How does a binder grip a greasy patch surrounded by charge? This site on TusB, a bacterial sulfurtransferase complex subunit, sets leucine, isoleucine and methionine among acidic and basic side chains, which are costly to bury without a partner. The binder here is a nanobody.

Target sequence: MAVLNPNIAGGEVQKKIAVLVRERQSEALRMSLGLILVDDLVDVYVLDRKLQAAGETALHLETLKEMDVQVRTNCRENEGMEYLPADAIALSLPRYDHILAY

Starting nanobody: DVQLVESGGGLVQPGGSLRLSCAASGFTDNRYFLGWFRQAPGKEREFIGAILEPTGSLFYAISEKGRFTISRDNSKNTLYLQMNSLRPEDTAVYYCAKWDVSISARDGRWDYWGQGTLVTVSS

Predicted complex (target, then binder):
Amino acid sequence: MAVLNPNIAGGEVQKKIAVLVRERQSEALRMSLGLILVDDLVDVYVLDRKLQAAGETALHLETLKEMDVQVRTNCRENEGMEYLPADAIALSLPRYDHILAY
Amino acid sequence: DVQLVESGGGLVQPGGSLRLSCAASGFTDNRYFLGWFRQAPGKEREFIGAILEPTGSLFYAISEKGRFTISRDNSKNTLYLQMNSLRPEDTAVYYCAKWDVSISARDGRWDYWGQGTLVTVSS
């Protein structure tokens, strides 16, 4: 469970956050939206399984994409997302200030 | 024309409660955040929480620790902020704001703001 920073201050360095989506997919996408509300930079990684994009989850995914959030996956069945193999994703993770696993 | 008008502010003693209202009209989009901020004297504007339509999903800053609750009336014309267990540090001008996701470049966030309503928590 991630802590949202409630302050939105112009000119401050934004946090860069990776959100890893596996089991708790709806919660993960909702958290991604919440982080954007507090002016953080968010990248989303859908790992090891297909995202079940129905109902609320589909609407949150659509909203994230409209907000120009990068959504990537190591699962080829996730059409409409950029594929990266697991080792490439792992190599990118140290560049983030925080990693949230769901 | 988007209009947001806050009301319900006033003087309240520590430990008291207030409910703020935001009269909201002129929306032409169906995907947006509608939220509450506050700004204490000499401090930066602070996010309190928001609702995402049409899902109704609620988002809260963790610092509130369950003291504040966001809701809407059935007509979606009014956004509420219920504030309980008020403390002197809650003294601030409270703002309602809207973010139209359809223009959602990160630089285009929170495009519409109300004029604010003052809450003073003091003995």
């Amino acid at each position: 469970m991630a802590v949202l920073n409630p302050n939105i201050a112009g000119g401050e360095v934004q946090k860069k956050i990776a959100v890893l989506v596996r089991e708790r997919q709806s919660e993960a996408l909702r958290m991604s939206l919440g982080l954007i509300l507090v002016d953080d930079l968010v990248d989303v990684y859908v790992l090891d399984r297909k995202l079940q994009a129905a109902g609320e989850t589909a609407l949150h995914l659509e909203t994230l994409k409209e907000m120009d959030v990068q959504v990537r996956t190591n699962c080829r069945e996730n059409e409409g997302m950029e594929y990266l193999p697991a080792d490439a994703i792992a190599l990118s993770l140290p560049r983030y200030d925080h990693i949230l696993a769901y | 024309d988007v209009q947001l008008v806050e009301s319900g502010g006033g003087l309240v003693q520590p430990g008291g409660s207030l409910r703020l209202s935001c009269a909201a009209s002129g929306f032409t989009d169906n995907r947006y955040f509608l939220g509450w901020f506050r700004q204490a004297p000499g401090k930066e504007r602070e996010f309190i929480g928001a609702i995402l339509e049409p899902t109704g999903s609620l988002f809260y800053a963790i610092s509130e620790k369950g003291r504040f609750t966001i809701s809407r009336d059935n007509s979606k014309n009014t956004l509420y902020l219920q504030m309980n267990s008020l403390r002197p540090e809650d003294t601030a001008v409270y703002y309602c704001a809207k973010w139209d996701v359809s223009i959602s470049a990160r630089d285009g966030r929170w495009d519409y703001w109300g004029q604010g309503t003052l809450v003073t928590v003091s003995s």

All structures and binding effects are computed, and none has been checked by experiment. Numbering runs sequentially along each chain, with no antibody scheme. Mutations are always in the binder, and each design is compared with the current lead, initially the starting nanobody.

What happens with S57N, V101M and R106A together?

Predicted binding is much weaker. In the current lead, S57 in CDR2 hydrogen-bonds to target H60, V101 in CDR3 rests against target T63 and M67, and R106 only grazes the surface. The variant cannot be placed reliably, leaving the cause unclear.

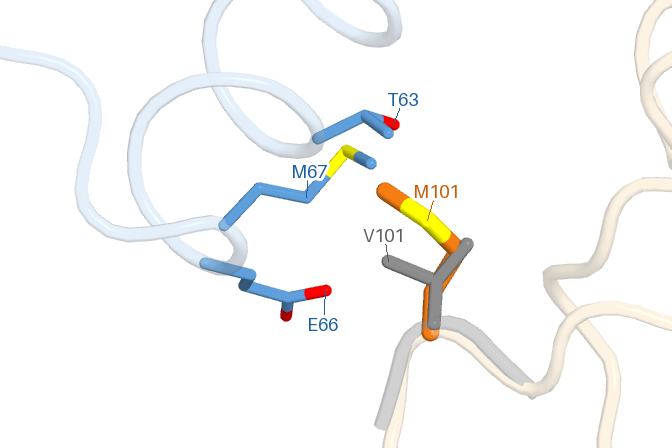
V101M is overlaid on the earlier pose near target T63, E66 and M67, with the old side chain gray, the new one orange and target residues blue. In every panel, a dashed line is a polar contact in that particular model; the text goes by what most predictions agree on, which may be fewer bonds.

How does W99Y in CDR3 fare?

It brings a large predicted loss. The tryptophan covers target I36, L37 and M67, whereas the tyrosine design finds no convincing binding mode. A smaller, more polar ring may cover this hydrophobic patch poorly.

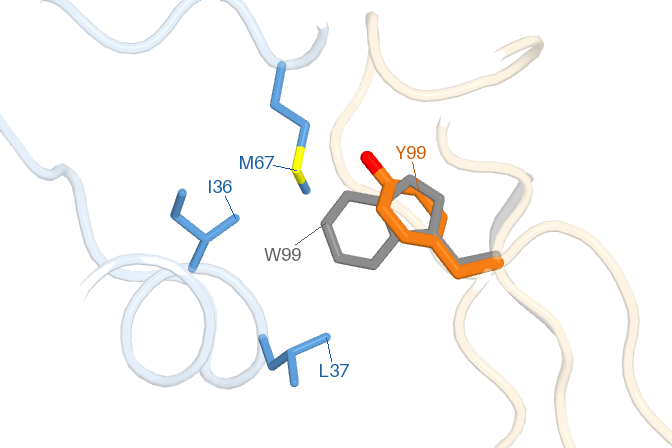
W99Y is superimposed on the earlier pose beside target I36, L37 and M67.

What about L52P, S57G and V101F?

Predicted affinity falls sharply. L52 only brushes target L33 and H60, but proline could distort CDR2. Glycine removes the hydroxyl that bonds to target H60, and phenylalanine might crowd target T63 and M67. Without a dependable model of the complex, these remain possibilities.

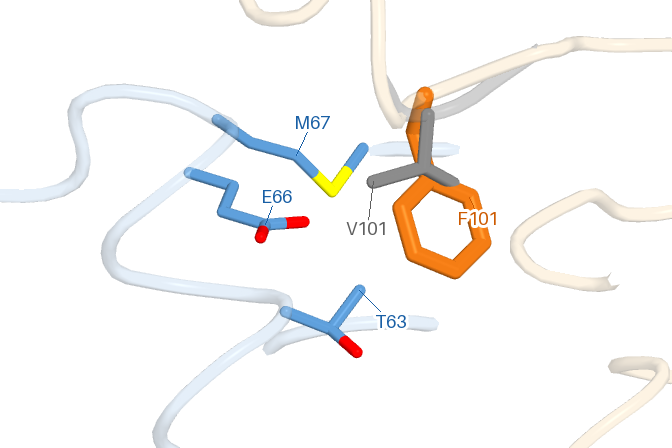
V101F is laid onto the earlier pose near target T63, E66 and M67.

What does R31F do in CDR1?

The predicted effect is negative. Arginine forms salt bridges with target E62 and E66, while phenylalanine merely lies against target T63 and E66. This acidic edge probably prefers a polar partner.

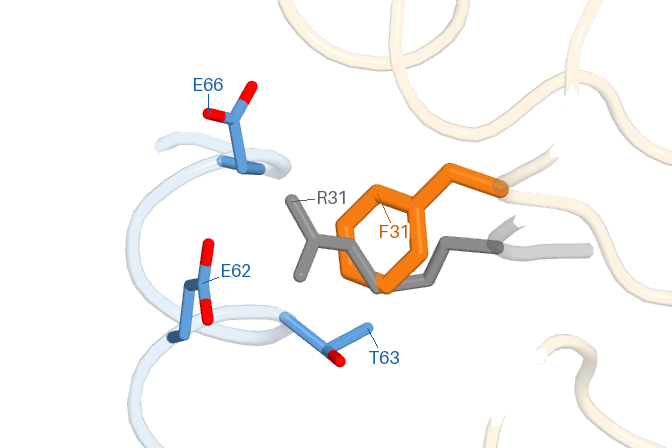
R31F is shown with target E62, T63 and E66.

How do F59I, W99Y and S104N perform together?

This design scores far below the current lead. It alters both F59, which lies across target R30, L33, G34 and L37, and the tryptophan covering the adjoining patch; S104 has no stable contact. No trustworthy arrangement emerges. Since W99Y is so damaging alone, little can be inferred about the other mutations.

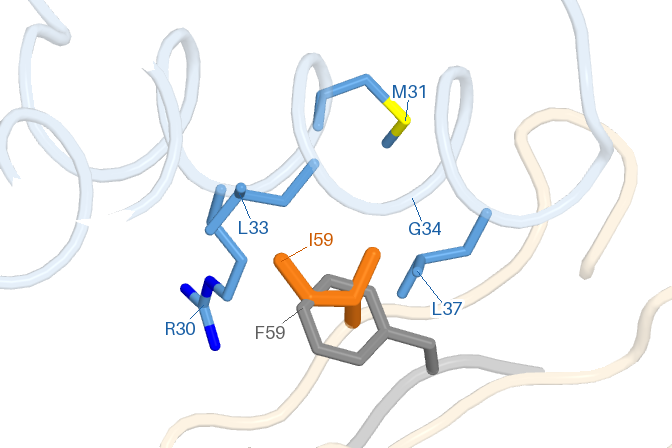
F59I appears among target R30, M31, L33, G34 and L37.

And F59L by itself?

Predicted binding is far weaker. Leucine keeps this CDR2 position hydrophobic, yet the design has no reliable placement. In this background, the flat ring may fit over target G34 and its neighbors in a way leucine cannot.

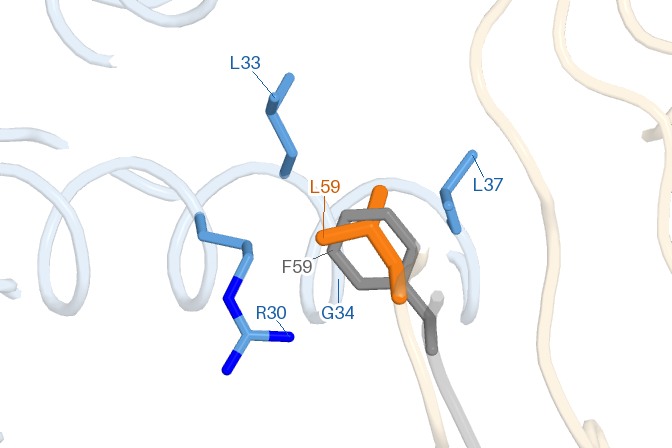
F59L is shown beside target R30, L33, G34 and L37.

What comes of R31N, E53V and S57T?

Predicted affinity rises, and this design becomes the current lead. N31 trades arginine's salt bridges for hydrogen bonds to target T63 and E66, suggesting that a neutral polar group suffices. T57 keeps the hydrogen bond to target H60 and adds packing against target R30 and H60. Position 53 has no persistent contact before or after. No single mutation can take the credit.

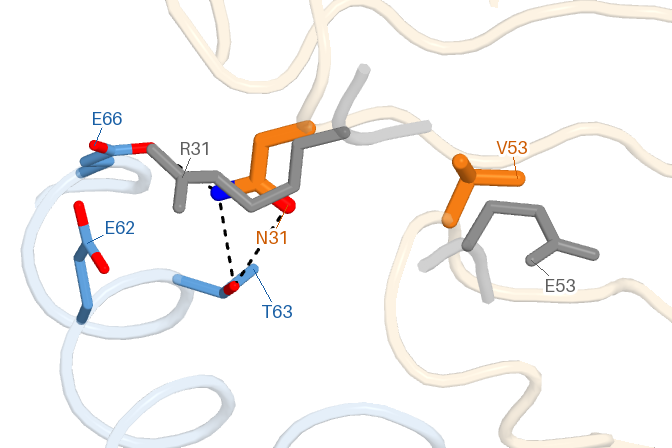
R31N and E53V are shown with target E62, T63 and E66.

What is the effect of W99R with R109G in CDR3?

The pair gives a predicted gain and is carried forward. R99 gives up tryptophan's hydrophobic contacts for a salt bridge to target D39, previously the partner of binder R109. G109 now bonds to that aspartate through its backbone. The mutations may cooperate, with one arginine taking over from the other, though neither is tested alone.

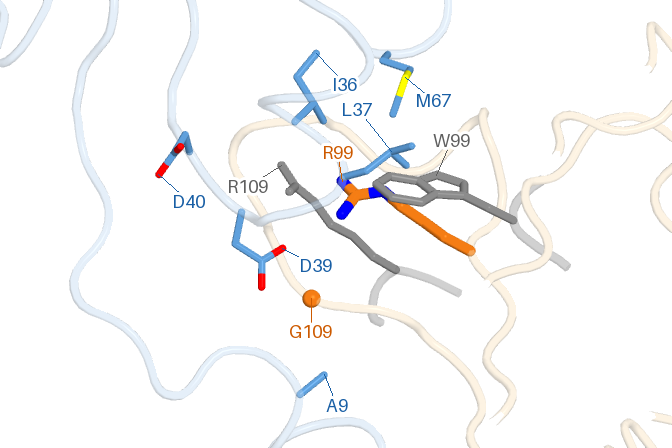
W99R and R109G appear with target residues including I36, L37, D39 and M67.

Where do F33M, L58W and R99M leave the design?

They cause a large predicted loss. In the current lead, F33 contacts target L37 and M67, the L58 backbone bonds to target R30, and R99 pairs with target D39. Methionine supplies neither ring nor charge, which may matter, but the variant's placement is too uncertain to tell.

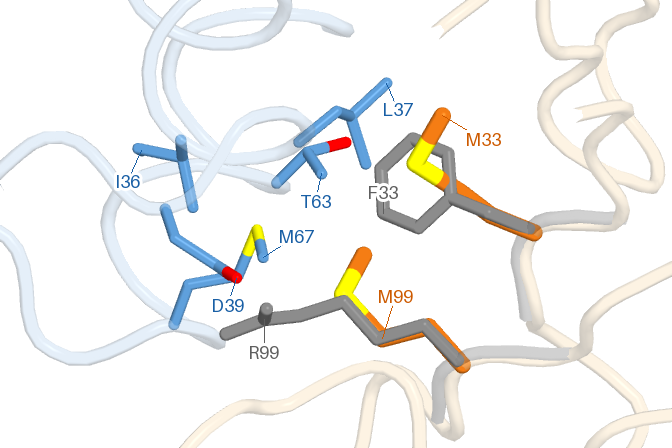
R99M and F33M are overlaid on the earlier pose near target I36, L37, D39, T63 and M67.

What follows from N30D in CDR1?

Predicted binding is essentially unchanged, and the current lead stays. Neither side chain engages the target consistently, which may be why the added charge is tolerated.

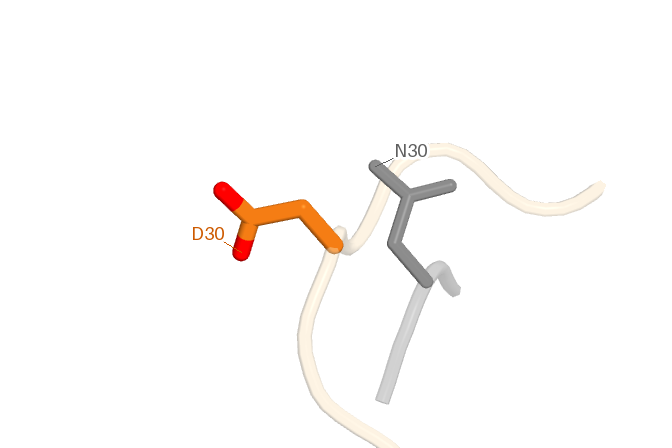
N30D is shown with no target residue close enough to draw.

How about P54S in CDR2?

Predicted binding is stronger, making this the current lead. Neither proline nor serine holds a target contact. Elsewhere, R99 gains a hydrogen bond to the backbone of target I36, while R99 and G109 lose their links to target D39. Replacing proline may relax the loop, but the contacts do not explain the gain.

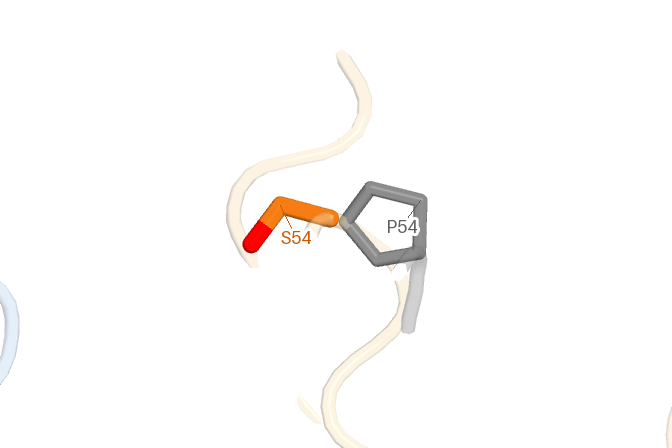
P54S appears without any target residue in drawing range.

What do L52Y, A105W and W110M produce?

The predicted effect is strongly negative. Y52 meets target T63, and W105 spreads over target I36, L41 and M67 through V69, bonding to the backbone of target D68. However, the backbone pairing of binder A105 with target M67 disappears, as does the hydrogen bond from W110 to the backbone of target L37. The binder also shifts, suggesting that the extra packing comes at the cost of fit.

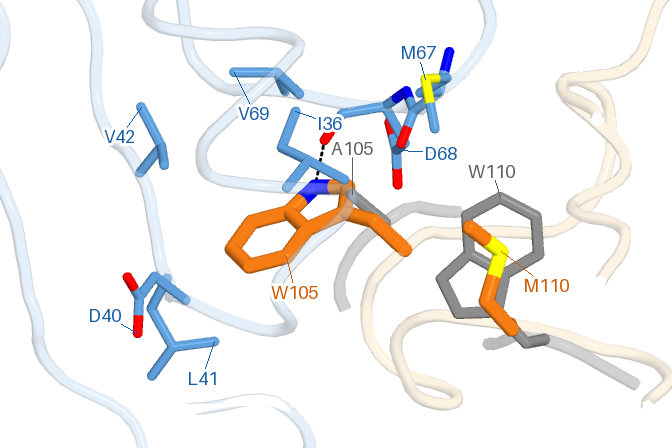
A105W and W110M are shown with target residues including I36, L41, M67, D68 and V69.

How does T57R combine with V101L?

The design scores below the current lead. Position 57 leaves target H60 for a salt bridge with target E56, and position 101 exchanges target T63 for M67 while keeping E66. The binder moves, restoring its links to target D39 but losing the bond to target I36 and the T55 contact with target L59. The longer side chains may displace it from a better position.

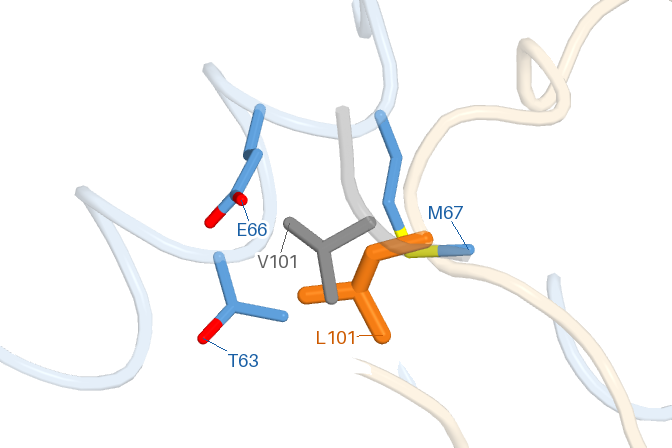
V101L is shown near target T63, E66 and M67.

What happens with R99K and A105R?

Predicted affinity falls. K99 touches target M67 but lacks arginine's bond to the backbone of target I36. R105 only skims target M67, losing alanine's backbone bond there and its packing on target I36. A new salt bridge from binder R106 to target D43 apparently fails to compensate.

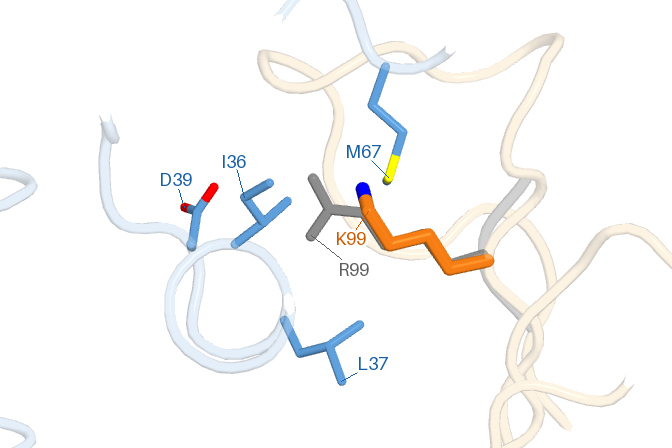
R99K appears beside target I36, L37, D39 and M67.

And A105R alone?

Predicted binding is weaker. Arginine lies against target D68 and bonds to its backbone, but alanine's contacts with target I36 and M67 are again lost. A small side chain probably lets the two backbones approach closely. This also leaves the separate effect of R99K unresolved.

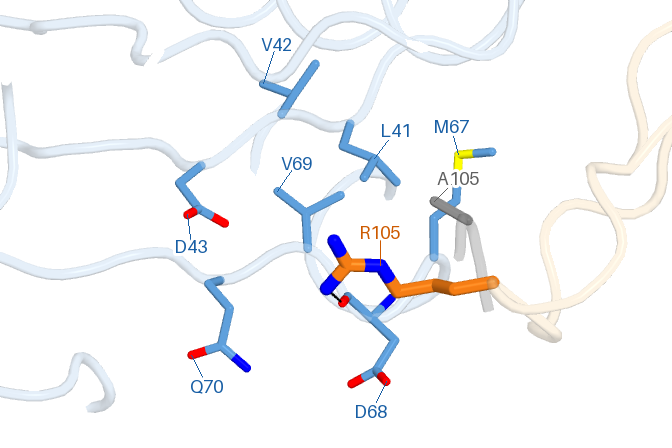
A105R is shown with target residues including L41, M67, D68 and V69.

What does F59I do on its own in the current lead?

Predicted affinity is about level, and the mutation is not kept. Isoleucine retains target L33 and L37 but loses R30 and G34. The binder shifts, and its I62 meets target M31, perhaps offsetting the loss. The contrast with F59L could reflect side-chain shape or the mutations acquired since.

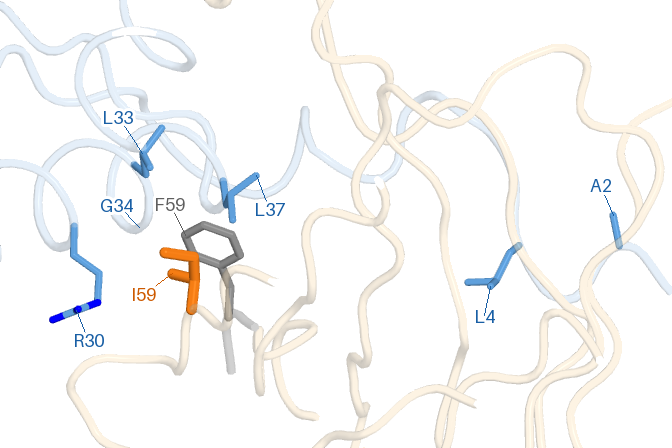
F59I appears with target A2, L4, R30, L33, G34 and L37.

Which design is best overall?

It carries R31N, E53V, P54S, S57T, W99R and R109G, and its predicted binding is much stronger than the starting nanobody's, with a confidently modeled interface.

Final sequence: DVQLVESGGGLVQPGGSLRLSCAASGFTDNNYFLGWFRQAPGKEREFIGAILVSTGTLFYAISEKGRFTISRDNSKNTLYLQMNSLRPEDTAVYYCAKRDVSISARDGGWDYWGQGTLVTVSS

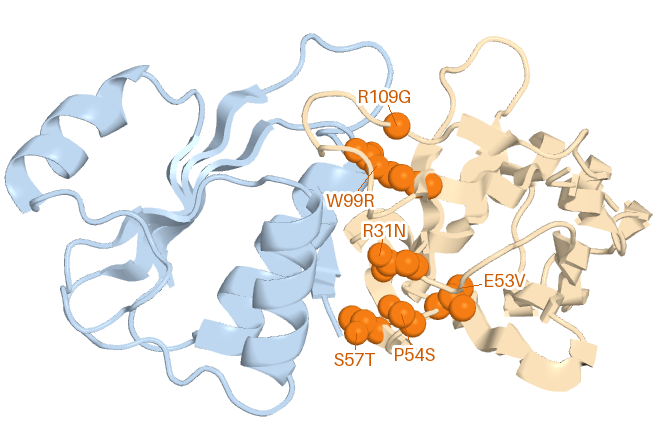
The final complex shows the target in pale blue and the binder in pale orange, with side chains that differ from the start as orange spheres.

What does this target want from a binder?

The predictions favor a hydrophobic core around target L37, supplied by binder F33, framework F47, F59 and W110. Position 59 tolerates isoleucine in the final background. Along the neighboring target helix, they favor modest side chains: polar N31 toward target E66, T55 against target L59, T57 against target H60, and V101 by target T63.

In CDR3, they favor hydrogen bonds to the target backbone, from R99 to target I36, A105 to target M67 and W110 to target L37, alongside a salt bridge from R106 to target D68. That suggests arginine at 99 paired with glycine at 109, and a small residue at 105. The changes to avoid are phenylalanine at 31, leucine at 59 and tyrosine at 99, at least in the starting background, and bulk at 105. Larger residues at 101 also accompany predicted losses, though always in combination with other mutations.